# Mutating a minibinder against a helix-turn-helix transcriptional regulator

The target is a helix-turn-helix transcriptional regulator from Chloroflexota, or possibly one domain of it.

Target sequence: MSVQIIKEGGVPAYAVMPYDEYLHLLGKIEDAEDIQEANEIRARIERGEEEMIPASLMRALVNGERPLRLWREYRGLTLQTLADRVGISKSYLSQIETGDRDGSIDVMKRLAAALDVSLDDII

Starting design: MSISEAISRSEVAALRRRVRATGGDRARSRRFLRRLIRRIYGDPEVEGAQVLEEIFEKAIEEAEAA

The predicted pose of the binder on its target:
């Protein structure tokens, strides 16, 4: 690696290197960060600190419709139980699940919290 | 249920975050996806790894549409 140092007031201030060496260095840094993040996720899984979702459920969510219903059923909740926890009628929740009615942002946030998922998982 | 048949929410969040951070750069984001699959599943053909790839493709499509 060839590097020229440019000083300001006798103190190193800039380093100059061939552009391809710079890109290579950035790639090494990115690779190290990727490895660290993957290791941290694996370690949490091994310690039982991660909720593991069946891959079949996740595939249904990616490819299907009605994410709210899928998450509610996976959590083992009836319409009545979830509606009670959120403070809405069973009828209103049913309409949100089928798409016949839009939930307000506040209602959708409460639903996400009650299902222990993010808002993005159910909209 | 074995790890090979499951996906953690952290995997999904990390993958989505990386796709956004790279601006939908497929090559850079796929390198991260490969690290996840190798470290967590080992075998890219298990159900969890296959679904994680499907999530990756959808995230890339969303980033390209933005």
């Amino acid at each position: 690696m060839s590097v020229q140092i440019i000083k300001e007031g006798g103190v190193p201030a800039y380093a100059v290197m061939p552009y391809d060496e710079y890109l290579h260095l950035l790639g090494k840094i990115e690779d190290a960060e990727d490895i660290q993040e993957a290791n941290e996720i694996r370690a949490r899984i091994e310690r039982g600190e991660e909720e593991m979702i069946p891959a079949s459920l996740m595939r249904a969510l990616v490819n299907g419709e009605r994410p709210l219903r899928l998450w509610r059923e996976y959590r083992g909740l009836t319409l009545q139980t979830l509606a009670d926890r959120v403070g809405i009628s069973k009828s209103y929740l049913s309409q949100i699940e089928t798409g016949d009615r839009d939930g307000s942002i506040d209602v959708m946030k409460r639903l996400a919290a009650a299902l222990d998922v993010s808002l993005d998982d159910i909209i | 249920m074995s790890i090979s048949e499951a996906i953690s929410r952290s995997e999904v969040a990390a993958l989505r975050r990386r796709v956004r951070a790279t601006g939908g750069d497929r090559a850079r984001s796929r390198r991260f996806l490969r690290r996840l699959i190798r470290r967590i599943y080992g075998d890219p053909e298990v159900e969890g790894a296959q679904v994680l790839e499907e999530i990756f493709e959808k995230a890339i499509e969303e980033a390209e549409a933005a």

The starting design is a 66-residue minibinder with a short strand and three helices. Its strand pairs with a target strand through a backbone hydrogen bond between binder Ile7 and target Ile53. Binder helix 2 lies along the target's helical stretch from Glu30 to Ile45, whose acidic end meets arginines from binder helices 1 and 2. Binder helix 3 covers target Ala55, Met58, Arg59 and Val62.

All structures and binding changes here are computed predictions, not laboratory measurements. Each trial mutates the baseline, meaning the best design so far.

Trial 1. Judged against the baseline, the R18A variant's predicted hold on the target is neither firmer nor looser. In binder helix 1, Arg18 forms salt bridges with target Asp34 and Glu37, while alanine makes no lasting contact. Binder Arg28 and Arg31 pick up bridges to target Asp34 and Asp31, respectively, which may offset the loss. The mutation is not kept.

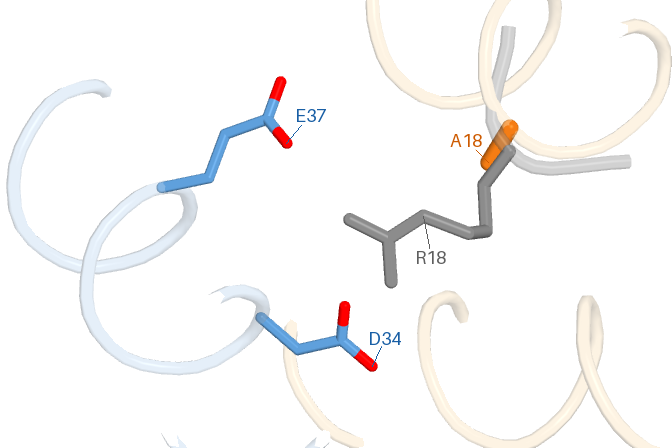
R18A beside target Asp34 and Glu37, with the old side chain gray, the new one orange and target residues blue. Each close-up shows one of several predicted models, with close polar atoms joined by dashes; the text counts only contacts that most of the models share.

Trial 2. If R9L, D25N and Q50R go ahead, the baseline is expected to be matched as a binder. In helix 1, binder Arg9 bridges to target Glu51 but sits near the like charge of target Arg75. Leucine instead rests against target Met58, Trp71 and Asp121, plausibly trading polar contacts for nonpolar packing. Binder loop position 25 has no steady contact either way, and position 50 loses a glancing touch on target Arg59. The baseline stays.

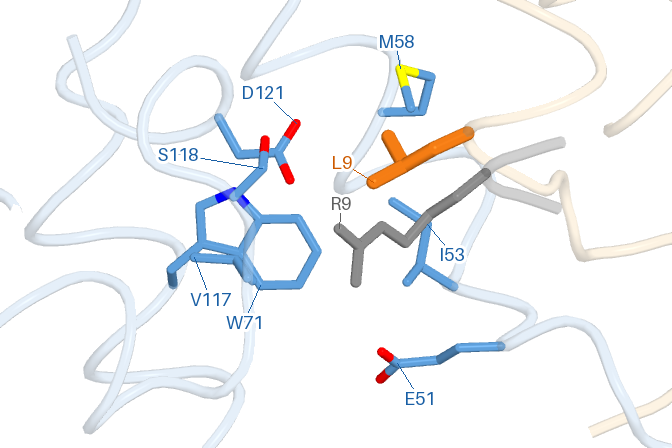
R9L among target residues including Glu51, Met58, Trp71 and Asp121.

Trial 3. With R31S, predicted binding holds steady. Arg31 in binder helix 2 gives up its salt bridge to target Glu30, and the short serine only grazes target Asp31. That bridge seems dispensable, perhaps because binder Arg28 also pairs with target Glu30. Serine is not adopted.

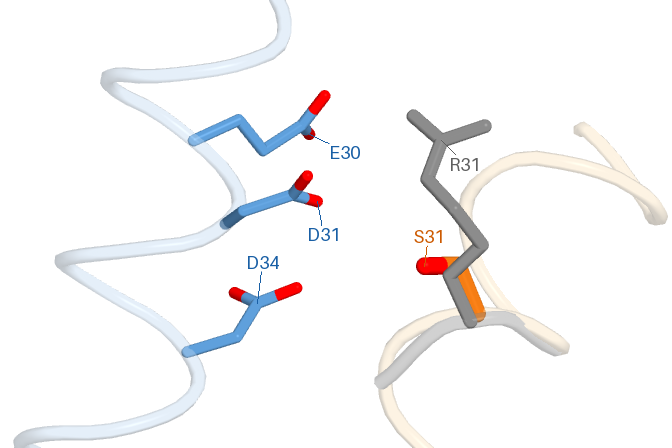
R31S beside target Glu30, Asp31 and Asp34.

Trial 4. Judged against the baseline, the variant with S10R, R28K and V51Y has a looser predicted hold. Binder Ser10 hydrogen-bonds to target Arg44 and Glu50; arginine bridges to that glutamate but brings positive charge close to Arg44. Binder Lys28 loses the bridge to target Glu30. The bulky binder Tyr51 keeps valine's packing partners and adds a hydrogen bond to the target's Met58 backbone, while binder Glu47 loses its bridge to target Arg59. Repulsion or crowding could be responsible, but this trial cannot separate them. All three are dropped.

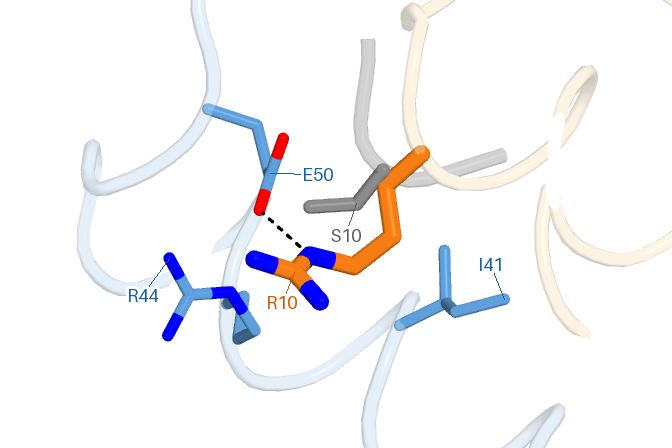
S10R beside target Ile41, Arg44 and Glu50.

Trial 5. If F32K, R39W and E47Y go ahead, the baseline is predicted to be by far the better binder. Beforehand, binder Phe32 lies against target Asp34 and Glu37, binder Arg39 hydrogen-bonds to target Asn39, and binder Glu47 pairs with target Arg59. The variant cannot be placed reliably on the target, so its contacts are unknown and no single mutation can be blamed. None is kept.

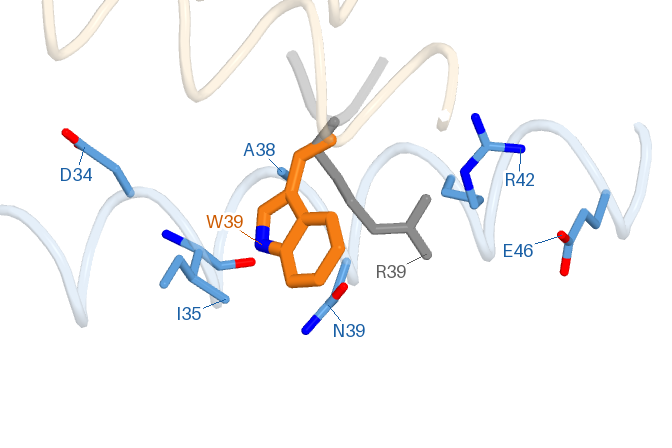
R39W with target residues including Ala38, Asn39 and Arg42.

Trial 6. With I7Y, F32M and I40Y, modelled binding weakens sharply. Binder Tyr7 preserves the strand pairing, but helix 2 loses packing. There, Met32 only brushes target Asp34, and Tyr40 skims target Ala38 and Ile41, whereas isoleucine nestles against target Ile41 and Ile45. Binder Glu47 also loses target Ala55 and Arg59. A poorer fit along helix 2 is a plausible cause, though the mutations are not separated. The baseline stands.

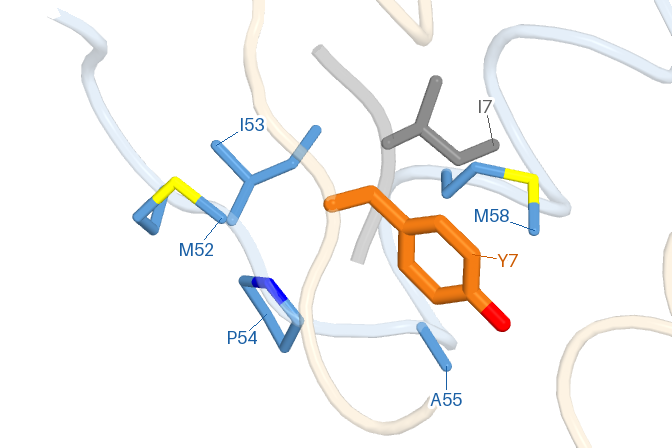
I7Y beside target Met52, Ile53, Pro54, Ala55 and Met58.

Trial 7. Judged against the baseline, the R28K variant's computed hold is neither firmer nor looser. Lysine keeps the positive charge in binder helix 2, yet the salt bridge to target Glu30 fades to a marginal contact. This mutation alone therefore does not reproduce the loss in trial 4. Arginine stays.

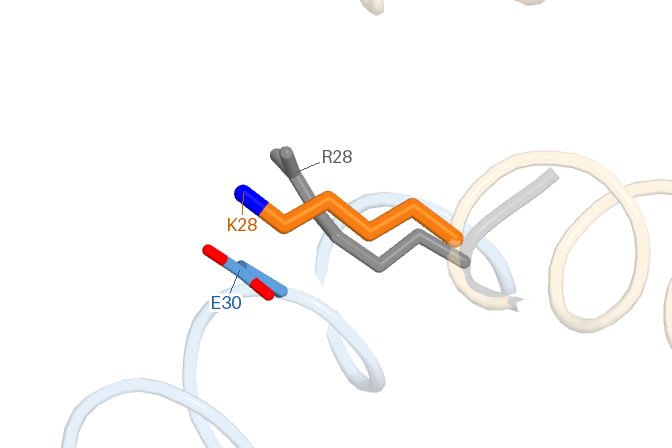
R28K beside target Glu30.

Trial 8. If V51I goes ahead, the baseline is expected to be matched. Valine and isoleucine in binder helix 3 both sit against target Ala55, Met58 and Arg59. The site appears to accept a slightly larger branched side chain without rewarding it, and valine remains.

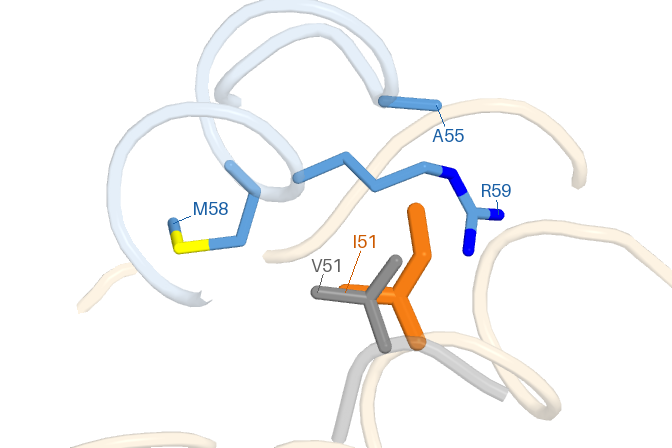
V51I beside target Ala55, Met58 and Arg59.

Trial 9. With E5R, predicted binding holds steady. This binder loop residue hydrogen-bonds to target Ala55, backbone to backbone, both before and after. The bond does not involve the side chain, which probably explains why reversing the charge matters so little. The mutation is not carried forward.

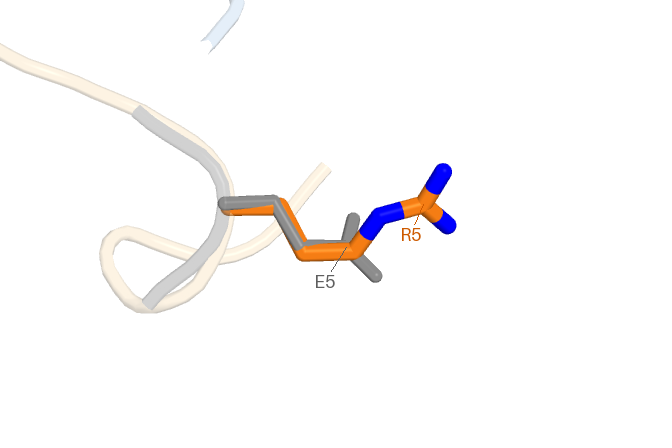
E5R, with no target residue near enough to be drawn.

Trial 10. Judged against the baseline, the R18L variant's predicted hold is firmer. Binder position 18 loses its bridges to target Asp34 and Glu37, and leucine finds no steady partner. Binder Arg28 gains a bridge to target Asp34 and binder Arg31 bonds to the target's Gly27 backbone, while binder Arg35 loses its bridge to target Asp31. Alanine brings a similar change at Arg28 in trial 1 without any gain, so removing arginine is not sufficient. Leucine might help the binder's own helices pack, but the contacts do not settle this. R18L joins the baseline.

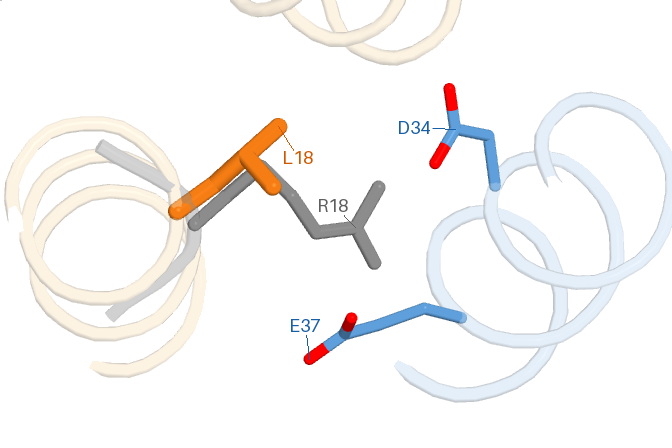
R18L beside target Asp34 and Glu37.

Trial 11. If R9L, R39Q and I55V go ahead, the baseline is predicted to be outperformed. Binder Leu9 exchanges salt bridges with target Glu51 and Asp121 for packing against target Trp71, and removes a positive charge near target Arg75. In helix 2, binder Gln39 keeps the hydrogen bond to target Asn39 while removing a like charge beside target Arg42, with which it now shares a backbone hydrogen bond. Binder Val55 touches target Met58 and Val62, as isoleucine does. Reduced repulsion is a reasonable explanation, but no mutation is isolated, and the set containing R9L in trial 2 brings no gain. All three enter the baseline.

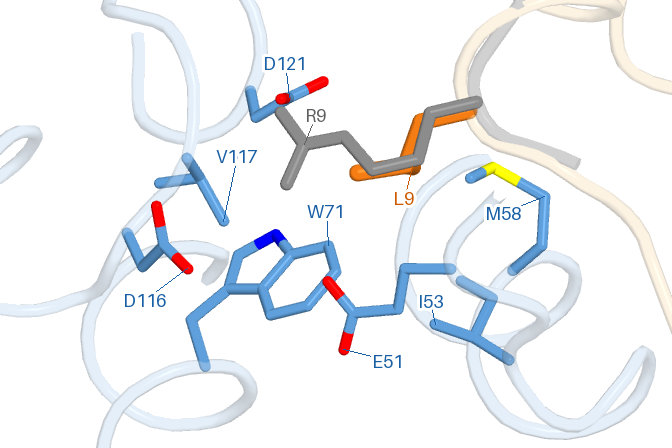
R9L among target residues including Glu51, Ile53, Trp71 and Asp121.

Trial 12. With A6S, computed binding holds steady against this new baseline. Both small side chains on the binder strand lean on target Met52, and serine's hydroxyl finds no new hydrogen bond to the target. Alanine stays.

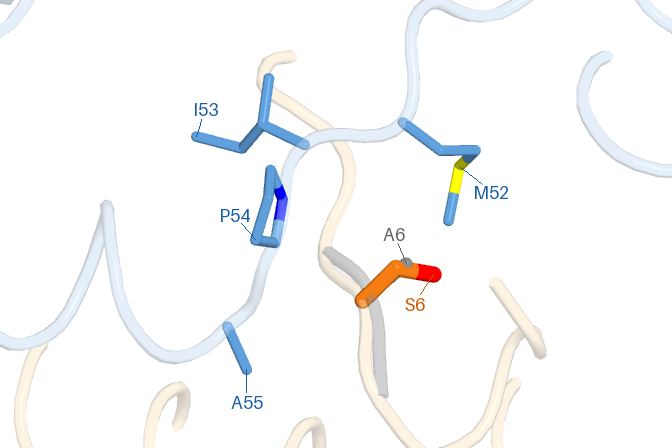
A6S beside target Met52, Ile53, Pro54 and Ala55.

Trial 13. Judged against the baseline, the I7V variant's modelled hold is about the same. Valine retains the strand's hydrogen bond to target Ile53 and the contact with target Met58, but no longer packs against Ile53. Binder Leu9 takes up that packing and binder Ile3 reaches target Ile45, possibly compensating. Isoleucine is retained.

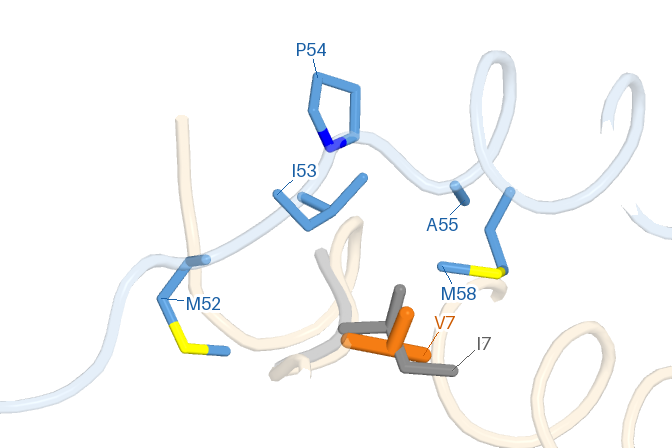
I7V beside target Met52, Ile53, Pro54, Ala55 and Met58.

Trial 14. If L36Q goes ahead, the baseline is expected to be matched. In binder helix 2, Leu36 rests on target Ala38, whereas the polar glutamine only grazes target Ala38 and Ile41. Binder Ile40 also loses its packing against target Arg42 and Ile45. The contacts do not explain why these losses are tolerated. The baseline is unchanged.

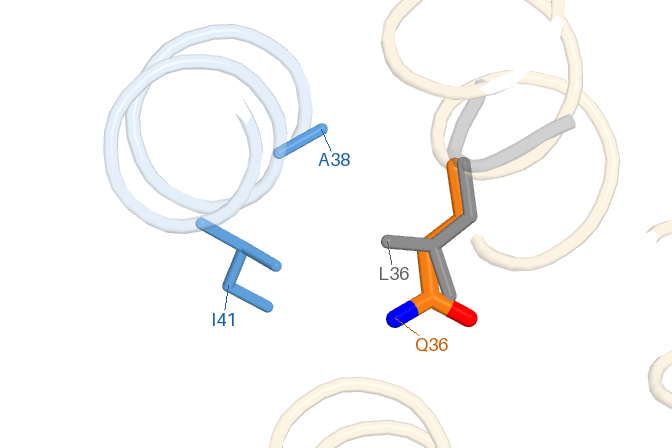
L36Q beside target Ala38 and Ile41.

Trial 15. With Q50E, predicted binding holds steady. Glutamate in binder helix 3 turns a faint contact with target Arg59 into a salt bridge. Binder Glu47 and Glu54 already pair with that arginine, so another acid may have little to add. It is not kept.

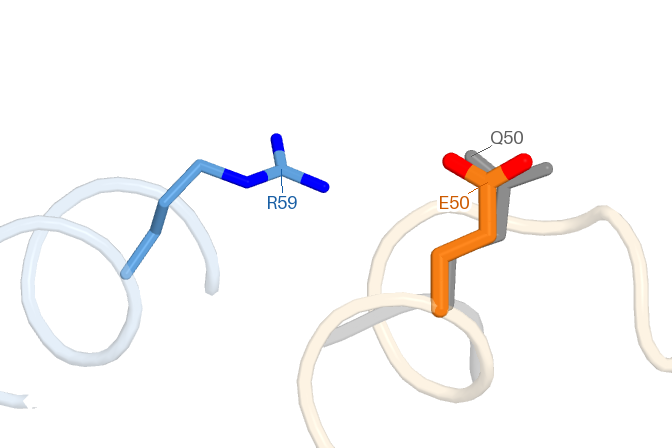
Q50E beside target Arg59.

Trial 16. Judged against the baseline, the F32N variant's predicted hold is looser. The ring of binder Phe32 spans target Asp34 and Glu37, while the smaller asparagine scarcely reaches Asp34. Binder Arg17 and Leu18 gain contacts with that aspartate, but binder Met1 and Ile7 lose packing against target Ile53. Even acidic residues offer carbon surfaces, and a broad ring probably covers them better than a short amide. Phenylalanine stays.

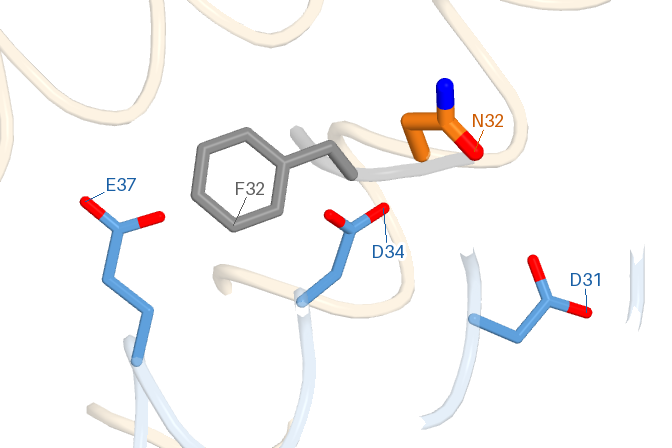
F32N beside target Asp31, Asp34 and Glu37.

The best design overall comes from trial 11 and carries R9L, R18L, R39Q and I55V. It is predicted to bind better than the starting design, with a confidently modelled interface.

Final design: MSISEAISLSEVAALRRLVRATGGDRARSRRFLRRLIRQIYGDPEVEGAQVLEEVFEKAIEEAEAA

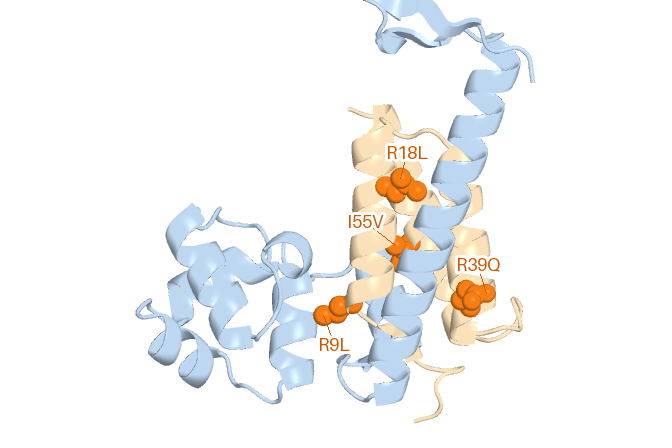
The whole final complex, with the target pale blue, the binder pale orange and the side chains changed by R9L, R18L, R39Q and I55V as orange spheres.

The predictions favor a binder that pairs its backbone with target Ile53 and Ala55, through binder positions 7 and 5, and packs helices against the neighboring surfaces. In binder helix 2, the aromatic Phe32 has the clearest support: every variant replacing it fares worse, although only F32N tests it alone. Branched nonpolar residues at binder positions 7, 40, 51 and 55 cover target Ile41, Ile45, Met58 and Val62. Binder arginines meet the acidic stretch from target Glu30 to Glu37, and binder glutamates meet target Arg59, though individual salt bridges often seem expendable.

The predictions also favor leucine at binder position 18 and, as a set with Val55, uncharged Leu9 and Gln39 in place of arginines near target Arg75 and Arg42. They argue against losing the ring at position 32 and, less certainly because these come only in combinations, against arginine at binder position 10 or bulky aromatics at positions 7, 39, 40, 47 and 51.